Reshaping a minibinder for a bacterial phosphoribosyl-ATP pyrophosphatase

Target, phosphoribosyl-ATP pyrophosphatase: MLSDLYEEIKLRKTQPKEGSYTNYLFEKGLDKILKKVGEETTEVVIAAKNNNEELISEITDLTYHLLVLLAEKDIPLEDIKQELQSREGKLSKTSDRKEINDL

Starting binder: GSSSDRRIILRIFDLIMQLIAAALNGNSRSEIRSYYREFLEAISELAGDDDDDFFVEDFEERLDRALS

The predicted pose of the binder on its target:
């Protein structure tokens, strides 16, 4: 599912579509994409304190823009998956009493 | 380089997850704001020296109003 979305986003770079929001973001470039990531992250944090319906909506928007960022910087989705798996392994082994504030 | 950018992007993802967790766990405004500042710094580092497109104060101000 997420990798299918990422492949669709990457297709806009090689097969641009007129009126596509994704192509608008690529045309505007990295700074615009990063501004959107910042905005959507702010909305997610706010929604997390409000209600789950808003949270799901804002996480969906954030996720989309994060994939655009990855595509802009040509970073494979596999790299993100490997990083998340590394953290999950550590949390599974050391989740008891460990502080979130460690490295 | 692209390996430096990759590290910064992975840090951005990590900080976003910590922000969401802190908000969901009811952490203090001060703790959430601290993670948020680190997140904005990572964003700015990836953008390079082009700080005019990221007004840190604007995002922090918006968050503070929403959390107050």
């Amino acid at each position: 599912m997420l990798s299918d979305l990422y492949e669709e986003i990457k297709l806009r770079k090689t097969q641009p579509k007129e009126g596509s929001y994704t192509n608008y973001l690529f045309e505007k470039g990295l700074d615009k994409i990063l501004k959107k990531v910042g905005e959507e992250t702010t909305e997610v944090v706010i929604a997390a304190k409000n209600n789950n319906e808003e949270l799901i909506s804002e996480i969906t928007d954030l996720t989309y823009h994060l994939l655009v960022l990855l595509a802009e910087k040509d970073i494979p989705l596999e790299d993100i998956k490997q990083e998340l798996q590394s953290r999950e392994g550590k949390l599974s082994k050391t989740s008891d009493r460990k502080e979130i504030n460690d490295l | 380089g692209s390996s430096s950018d990759r590290r910064i992007i992975l840090r951005i993802f990590d900080l976003i997850m910590q922000l969401i967790a802190a908000a969901l766990n009811g952490n203090s405004r001060s703790e959430i704001r601290s993670y948020y500042r680190e997140f904005l710094e990572a964003i700015s580092e990836l953008a390079g020296d082009d700080d005019d497109d990221f007004f840190v104060e604007d995002f922090e101000e918006r968050l503070d109003r929403a959390l107050s």

The site is largely helical. On the target, Leu34, Val37, Val44, Val45, Leu62, Leu66, Leu70 and Ile80 offer nonpolar surface, alongside charged residues such as Asp31, Glu43, Lys73, Asp79 and Arg87. The 68-residue binder meets it with three helices and a loop. Every structure and outcome here is a computed prediction, not a measurement. Each step mutates the working design, meaning the best binder so far.

F13Y/L63Y alters binder Phe13, which rests against target Leu66, Leu70 and Ile80, and binder Leu63, which meets target Val45. Is it correct that this variant is predicted to outperform the starting design?

Result: No, it underperforms in the prediction. Both tyrosines keep those contacts, and Tyr13 adds a hydrogen bond to the backbone of target Leu66. Hydroxyl groups may be a poor fit for such nonpolar surroundings.

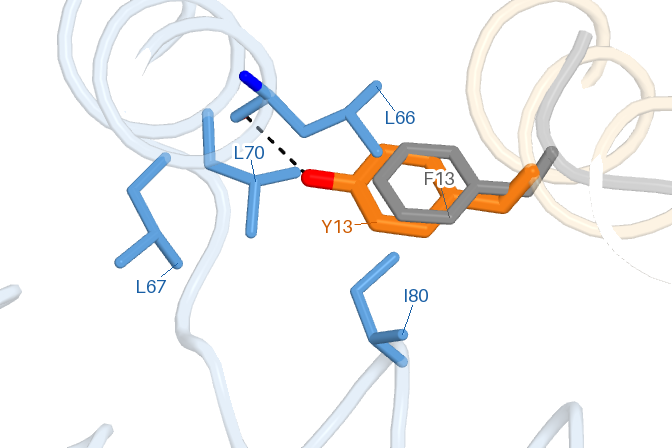
F13Y beside target Leu66, Leu67, Leu70 and Ile80, with the old side chain gray, the new one orange and target residues blue. Each close-up shows one of several predicted models, with close polar atoms joined by dashes; some don't hold up in repeat predictions, and the text doesn't count them.

R6M/F54A replaces binder Arg6, salt-bridged to target Asp79, and the binder's loop residue Phe54, which lies against target Lys35. Is it worth pursuing?

Result: No, predicted binding is far worse. The model cannot place the binder reliably, perhaps because a charge pair and an aromatic contact go at once.

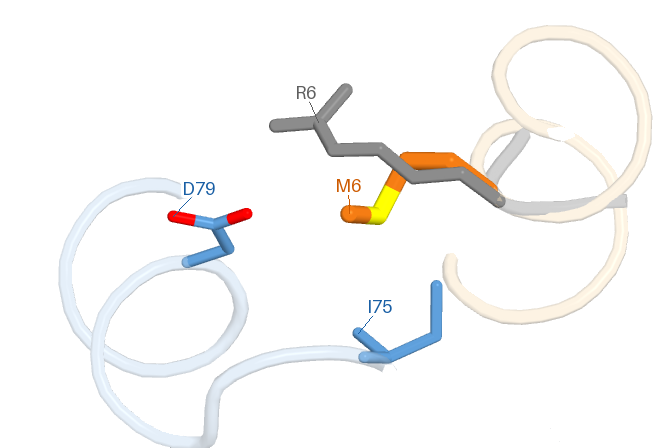
R6M with target Ile75 and Asp79.

G1S/I9V/D51E shortens binder Ile9, which touches target Lys73 and Ile75, and changes two loop residues with no lasting target contact. Does it weaken or strengthen the predicted grip?

Result: It strengthens it, and this becomes the working design. Val9 retains only target Ile75, while binder Phe59 shifts from target Gly38 and Glu39 to Thr42. The contacts do not explain the gain.

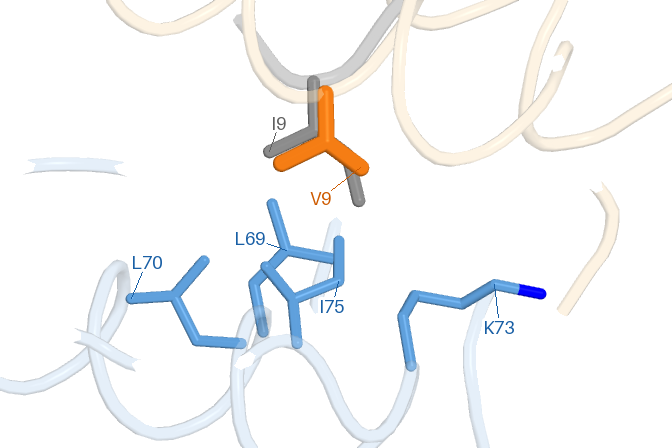
I9V with target Leu69, Leu70, Lys73 and Ile75.

L46R/F54W changes binder Leu46, next to target Leu34, and binder Phe54, now against target Asp31, Leu34 and Lys35. What does it do to the interaction?

Result: The modelled interaction loosens greatly. Arg46 touches target Leu30 and Leu34 but brings positive charge near Lys73, and Trp54 finds no stable contact. Repulsion and lost loop packing could both contribute.

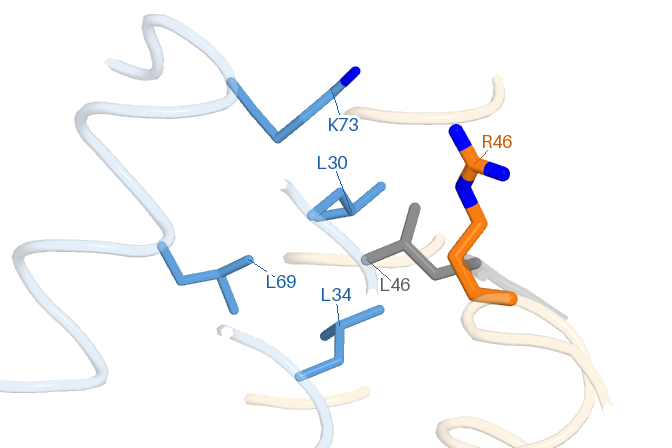
L46R with target Leu30, Leu34, Leu69 and Lys73.

R6M/R62K replaces two binder arginines: Arg6, paired with target Asp79, and Arg62, which pairs with target Glu43 and touches Ile46. Would you expect a looser hold?

Result: Yes, the predicted hold is much looser. Lys62 keeps its salt bridge but trades target Ile46 for Thr42. Met6 touches target Ile75 and Asp79 without a charge to offer, a plausible cost.

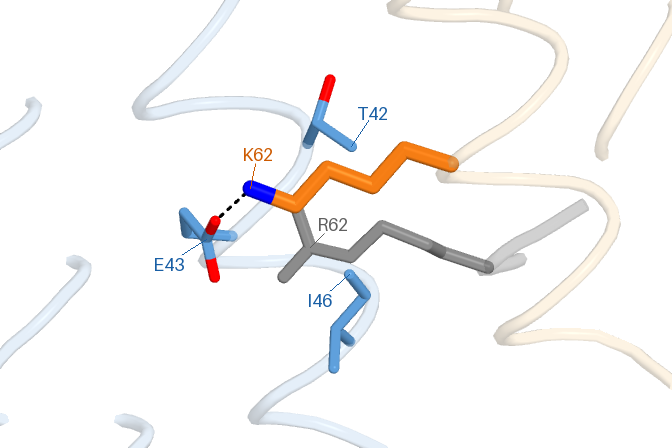
R62K with target Thr42, Glu43 and Ile46.

D14E/I20V/F39K alters binder Asp14, salt-bridged to target Arg87, binder Ile20, against target Val44, and binder Phe39, covering target Val37, Gly38 and Thr41. Does it hurt binding?

Result: Yes, predicted binding suffers badly, and no dependable arrangement emerges. Placing lysine on a mostly nonpolar patch is one likely problem.

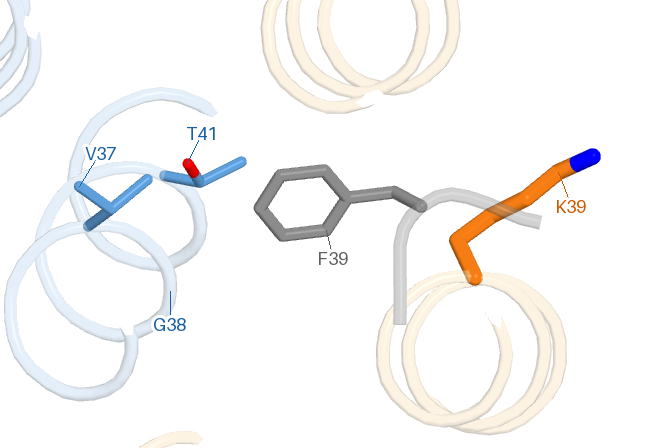
F39K with target Val37, Gly38 and Thr41.

L10K/F13Y changes binder Leu10, beside target Glu83, and binder Phe13, against target Leu66, Leu70 and Ile80. Is it fair to say it beats the working design?

Result: No, it is predicted to fall far short. Lys10 reaches target Asp79 and Glu83 but forms no salt bridge. Tyr13 again hydrogen-bonds to target Leu66, so that bond apparently cannot ensure a gain.

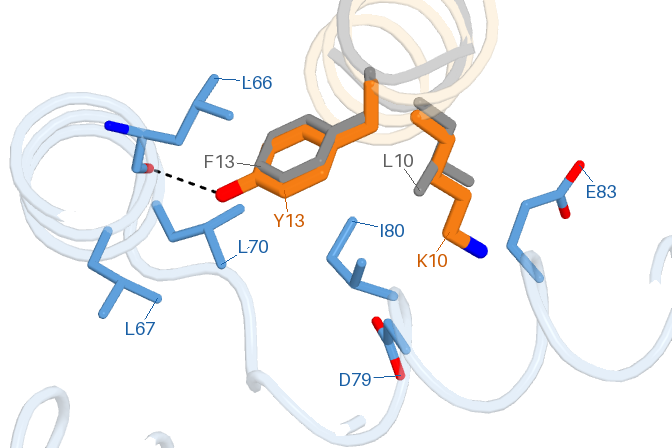
F13Y and L10K with target Leu66, Leu67, Leu70, Asp79, Ile80 and Glu83.

R6N/A47F/F54L replaces binder Arg6, the partner of target Asp79, binder Ala47, which grazes target Asp31 and Leu34, and binder Phe54, which covers those two and Lys35. Is it worth taking further?

Result: No, predicted binding is worse. Phe47 makes fuller contact with target Asp31 and Leu34, but Leu54 disengages and Asn6 meets only target Ile75. The added packing seems insufficient to offset the losses.

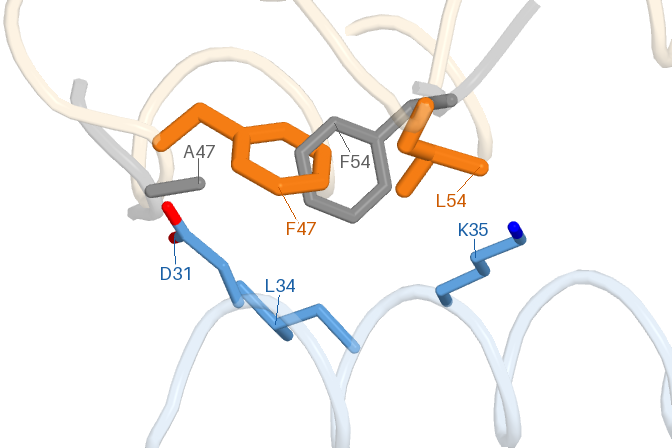
A47F and F54L with target Asp31, Leu34 and Lys35.

I43L/F59L puts leucine in place of binder Ile43, against target Leu34, and binder Phe59, against target Thr42. Is the grip weaker or stronger?

Result: Stronger in the model, and both mutations join the working design. Leu43 only brushes target Leu34, Val37 and Gly38, while Leu59 settles against target Gly38 and Glu39. Binder Tyr36 regains a hydrogen bond to target Thr42, possibly helped by the smaller residue at 59, though losing variants show this bond too. Binder Asp49 now lies near target Asp31.

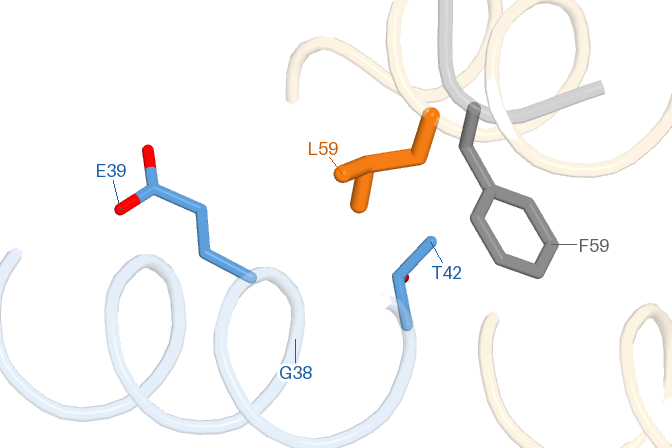
F59L with target Gly38, Glu39 and Thr42.

D49T/F55I changes two binder loop residues: Asp49, close to the like-charged target Asp31, and Phe55, against target Lys35. What happens to the interaction?

Result: It tightens greatly in the prediction, giving a new working design. Thr49 just grazes target Asp31, and Ile55 has no lasting contact. Binder Ile16 gains target Thr41, and binder Leu59 gains target Thr42 and Glu43. Relief of charge repulsion is a plausible reason, although neither mutation is tested alone.

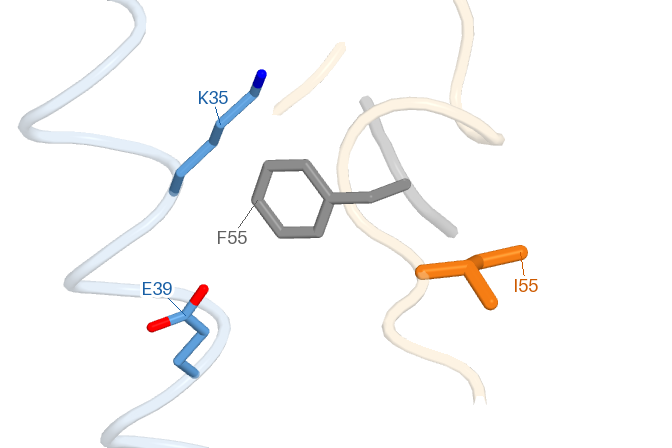
F55I with target Lys35 and Glu39.

L24M/F54L alters binder Leu24, against target Ala48, and binder Phe54, against target Leu34 and Lys35. Would you expect the hold to loosen?

Result: Yes, the computed hold loosens sharply. Met24 meets target Leu55 instead, and Leu54 again loses contact, suggesting that leucine cannot stand in for the ring.

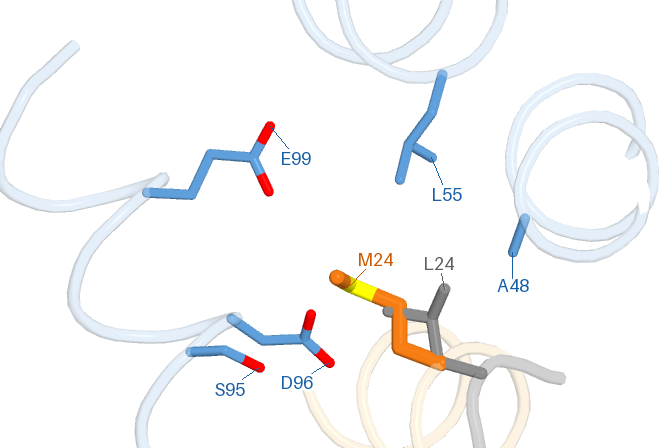
L24M with target Ala48, Leu55, Ser95, Asp96 and Glu99.

F39W/L46N changes binder Phe39, over target Val37, Gly38 and Thr41, and binder Leu46, against target Leu34. Does binding suffer?

Result: Yes, severely in the prediction, which yields no trustworthy placement. Tryptophan may crowd its patch, and polar asparagine is probably a poor partner for a leucine.

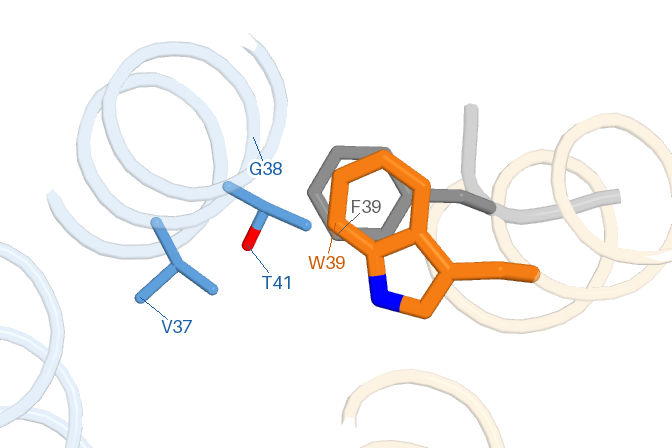
F39W with target Val37, Gly38 and Thr41.

D14E/I20G/L59H replaces binder Asp14, paired with target Arg87, binder Ile20, against target Val44, and binder Leu59, along target Glu39, Thr42 and Glu43. Is it correct that this outperforms the working design?

Result: No, it is predicted to underperform by a wide margin. Glu14 keeps the salt bridge, and His59 adds a hydrogen bond to target Glu43. Gly20 is the likelier liability, since it abandons target Val44 and glycine tends to destabilize helices.

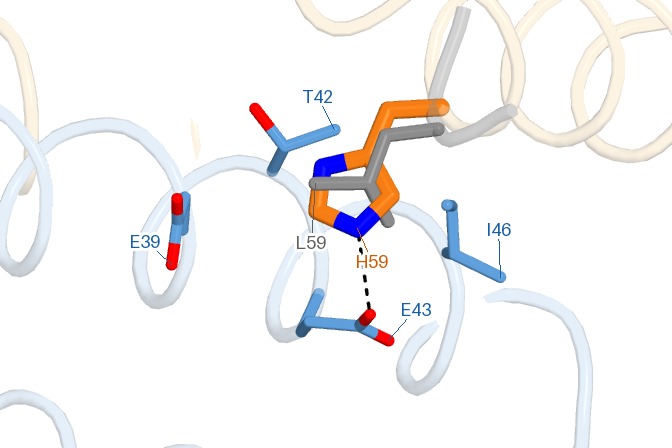
L59H with target Glu39, Thr42, Glu43 and Ile46.

D5E/N27D/F39L alters binder Asp5, salt-bridged to target Lys73, binder Asn27, which skims target Lys49, and binder Phe39, over target Val37, Gly38 and Thr41. Does it merit pursuing?

Result: No, modelled binding is far weaker. Glu5 preserves the bridge, Asp27 makes no stable contact, and Leu39 keeps only target Thr41. Leucine may cover too little of the patch.

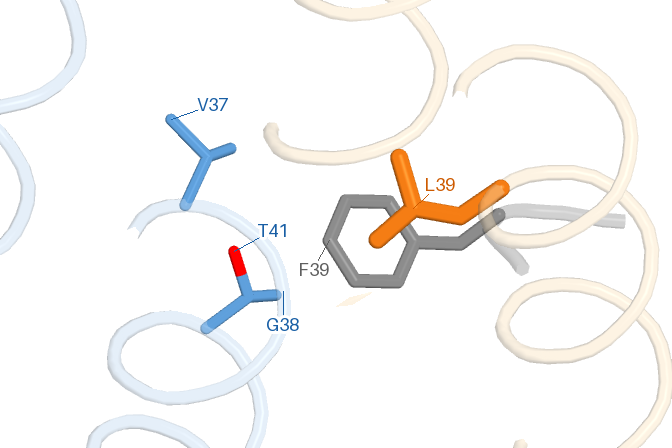
F39L with target Val37, Gly38 and Thr41.

L24V/F54P changes binder Leu24, against target Ala48, and binder Phe54, against target Leu34 and Lys35. Does it weaken or strengthen the grip?

Result: It weakens the predicted grip considerably. Val24 hardly reaches target Ala48 and Leu55, and Pro54 loses contact. Thinner packing at both positions probably matters.

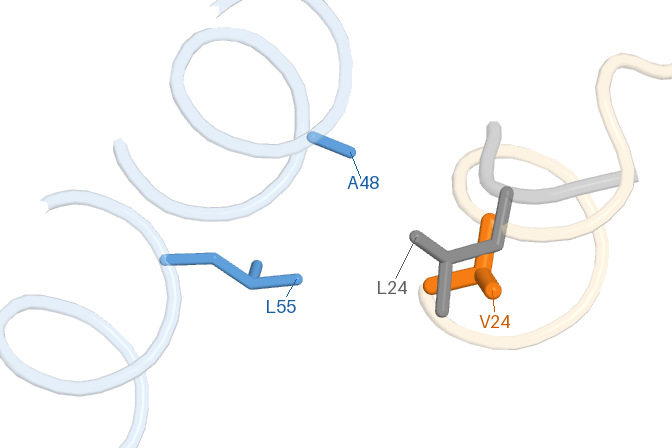
L24V with target Ala48 and Leu55.

D14A/L43G/A66N replaces binder Asp14, paired with target Arg87, binder Leu43, lightly touching target Leu34, Val37 and Gly38, and binder Ala66, against target Ile46 and Lys49. How does the interaction respond?

Result: It loosens greatly in the model. Ala14 still touches target Arg87 but cannot form a salt bridge, Gly43 only grazes target Leu34, and Asn66 keeps only target Ile46. The lost charge pair and a glycine within a helix are both suspects.

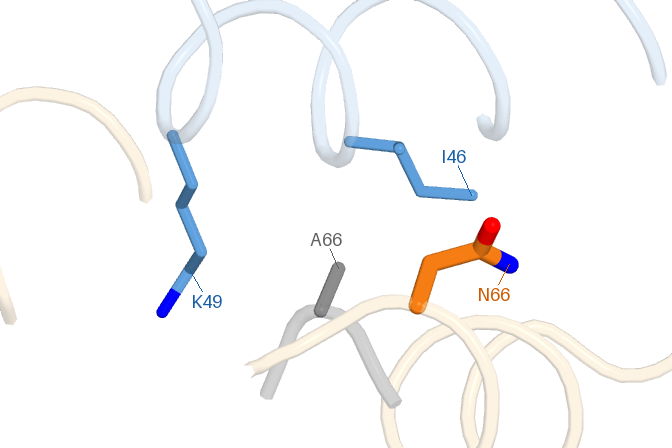
A66N with target Ile46 and Lys49.

The best design carries G1S/I9V/I43L/D49T/D51E/F55I/F59L. It has a confidently modelled interface and is predicted to bind far better than the start.

Its sequence: SSSSDRRIVLRIFDLIMQLIAAALNGNSRSEIRSYYREFLEALSELAGTDEDDFIVEDLEERLDRALS

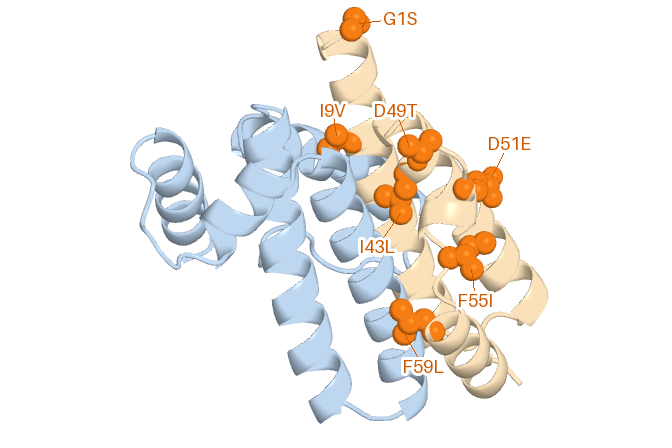
The whole final complex, with the target pale blue, the binder pale orange and side chains that differ from the start as orange spheres.

What does this target want from a binder? Because mutations come in groups, preferences at single positions remain inferences. The predictions favor phenylalanine at three binder positions: 13 against target Leu66, Leu70 and Ile80, 39 over target Val37, Gly38 and Thr41, and 54 against target Leu34 and Lys35. They favor keeping binder Ile20, Leu24 and Leu46 as aliphatic partners for target Val44, Ala48 and Leu34, with binder Leu59 beside target Thr42 and binder Tyr36 hydrogen-bonded to it.

Around this packing, the favored design keeps salt bridges from binder Asp5, Arg6, Asp14 and Arg62 to target Lys73, Asp79, Arg87 and Glu43, respectively, and has a neutral residue at binder position 49. The predictions argue against like charges near target Asp31 or Lys73, glycine in the binder's helices, polar groups on the nonpolar patches, and replacing those three phenylalanines with larger or smaller side chains.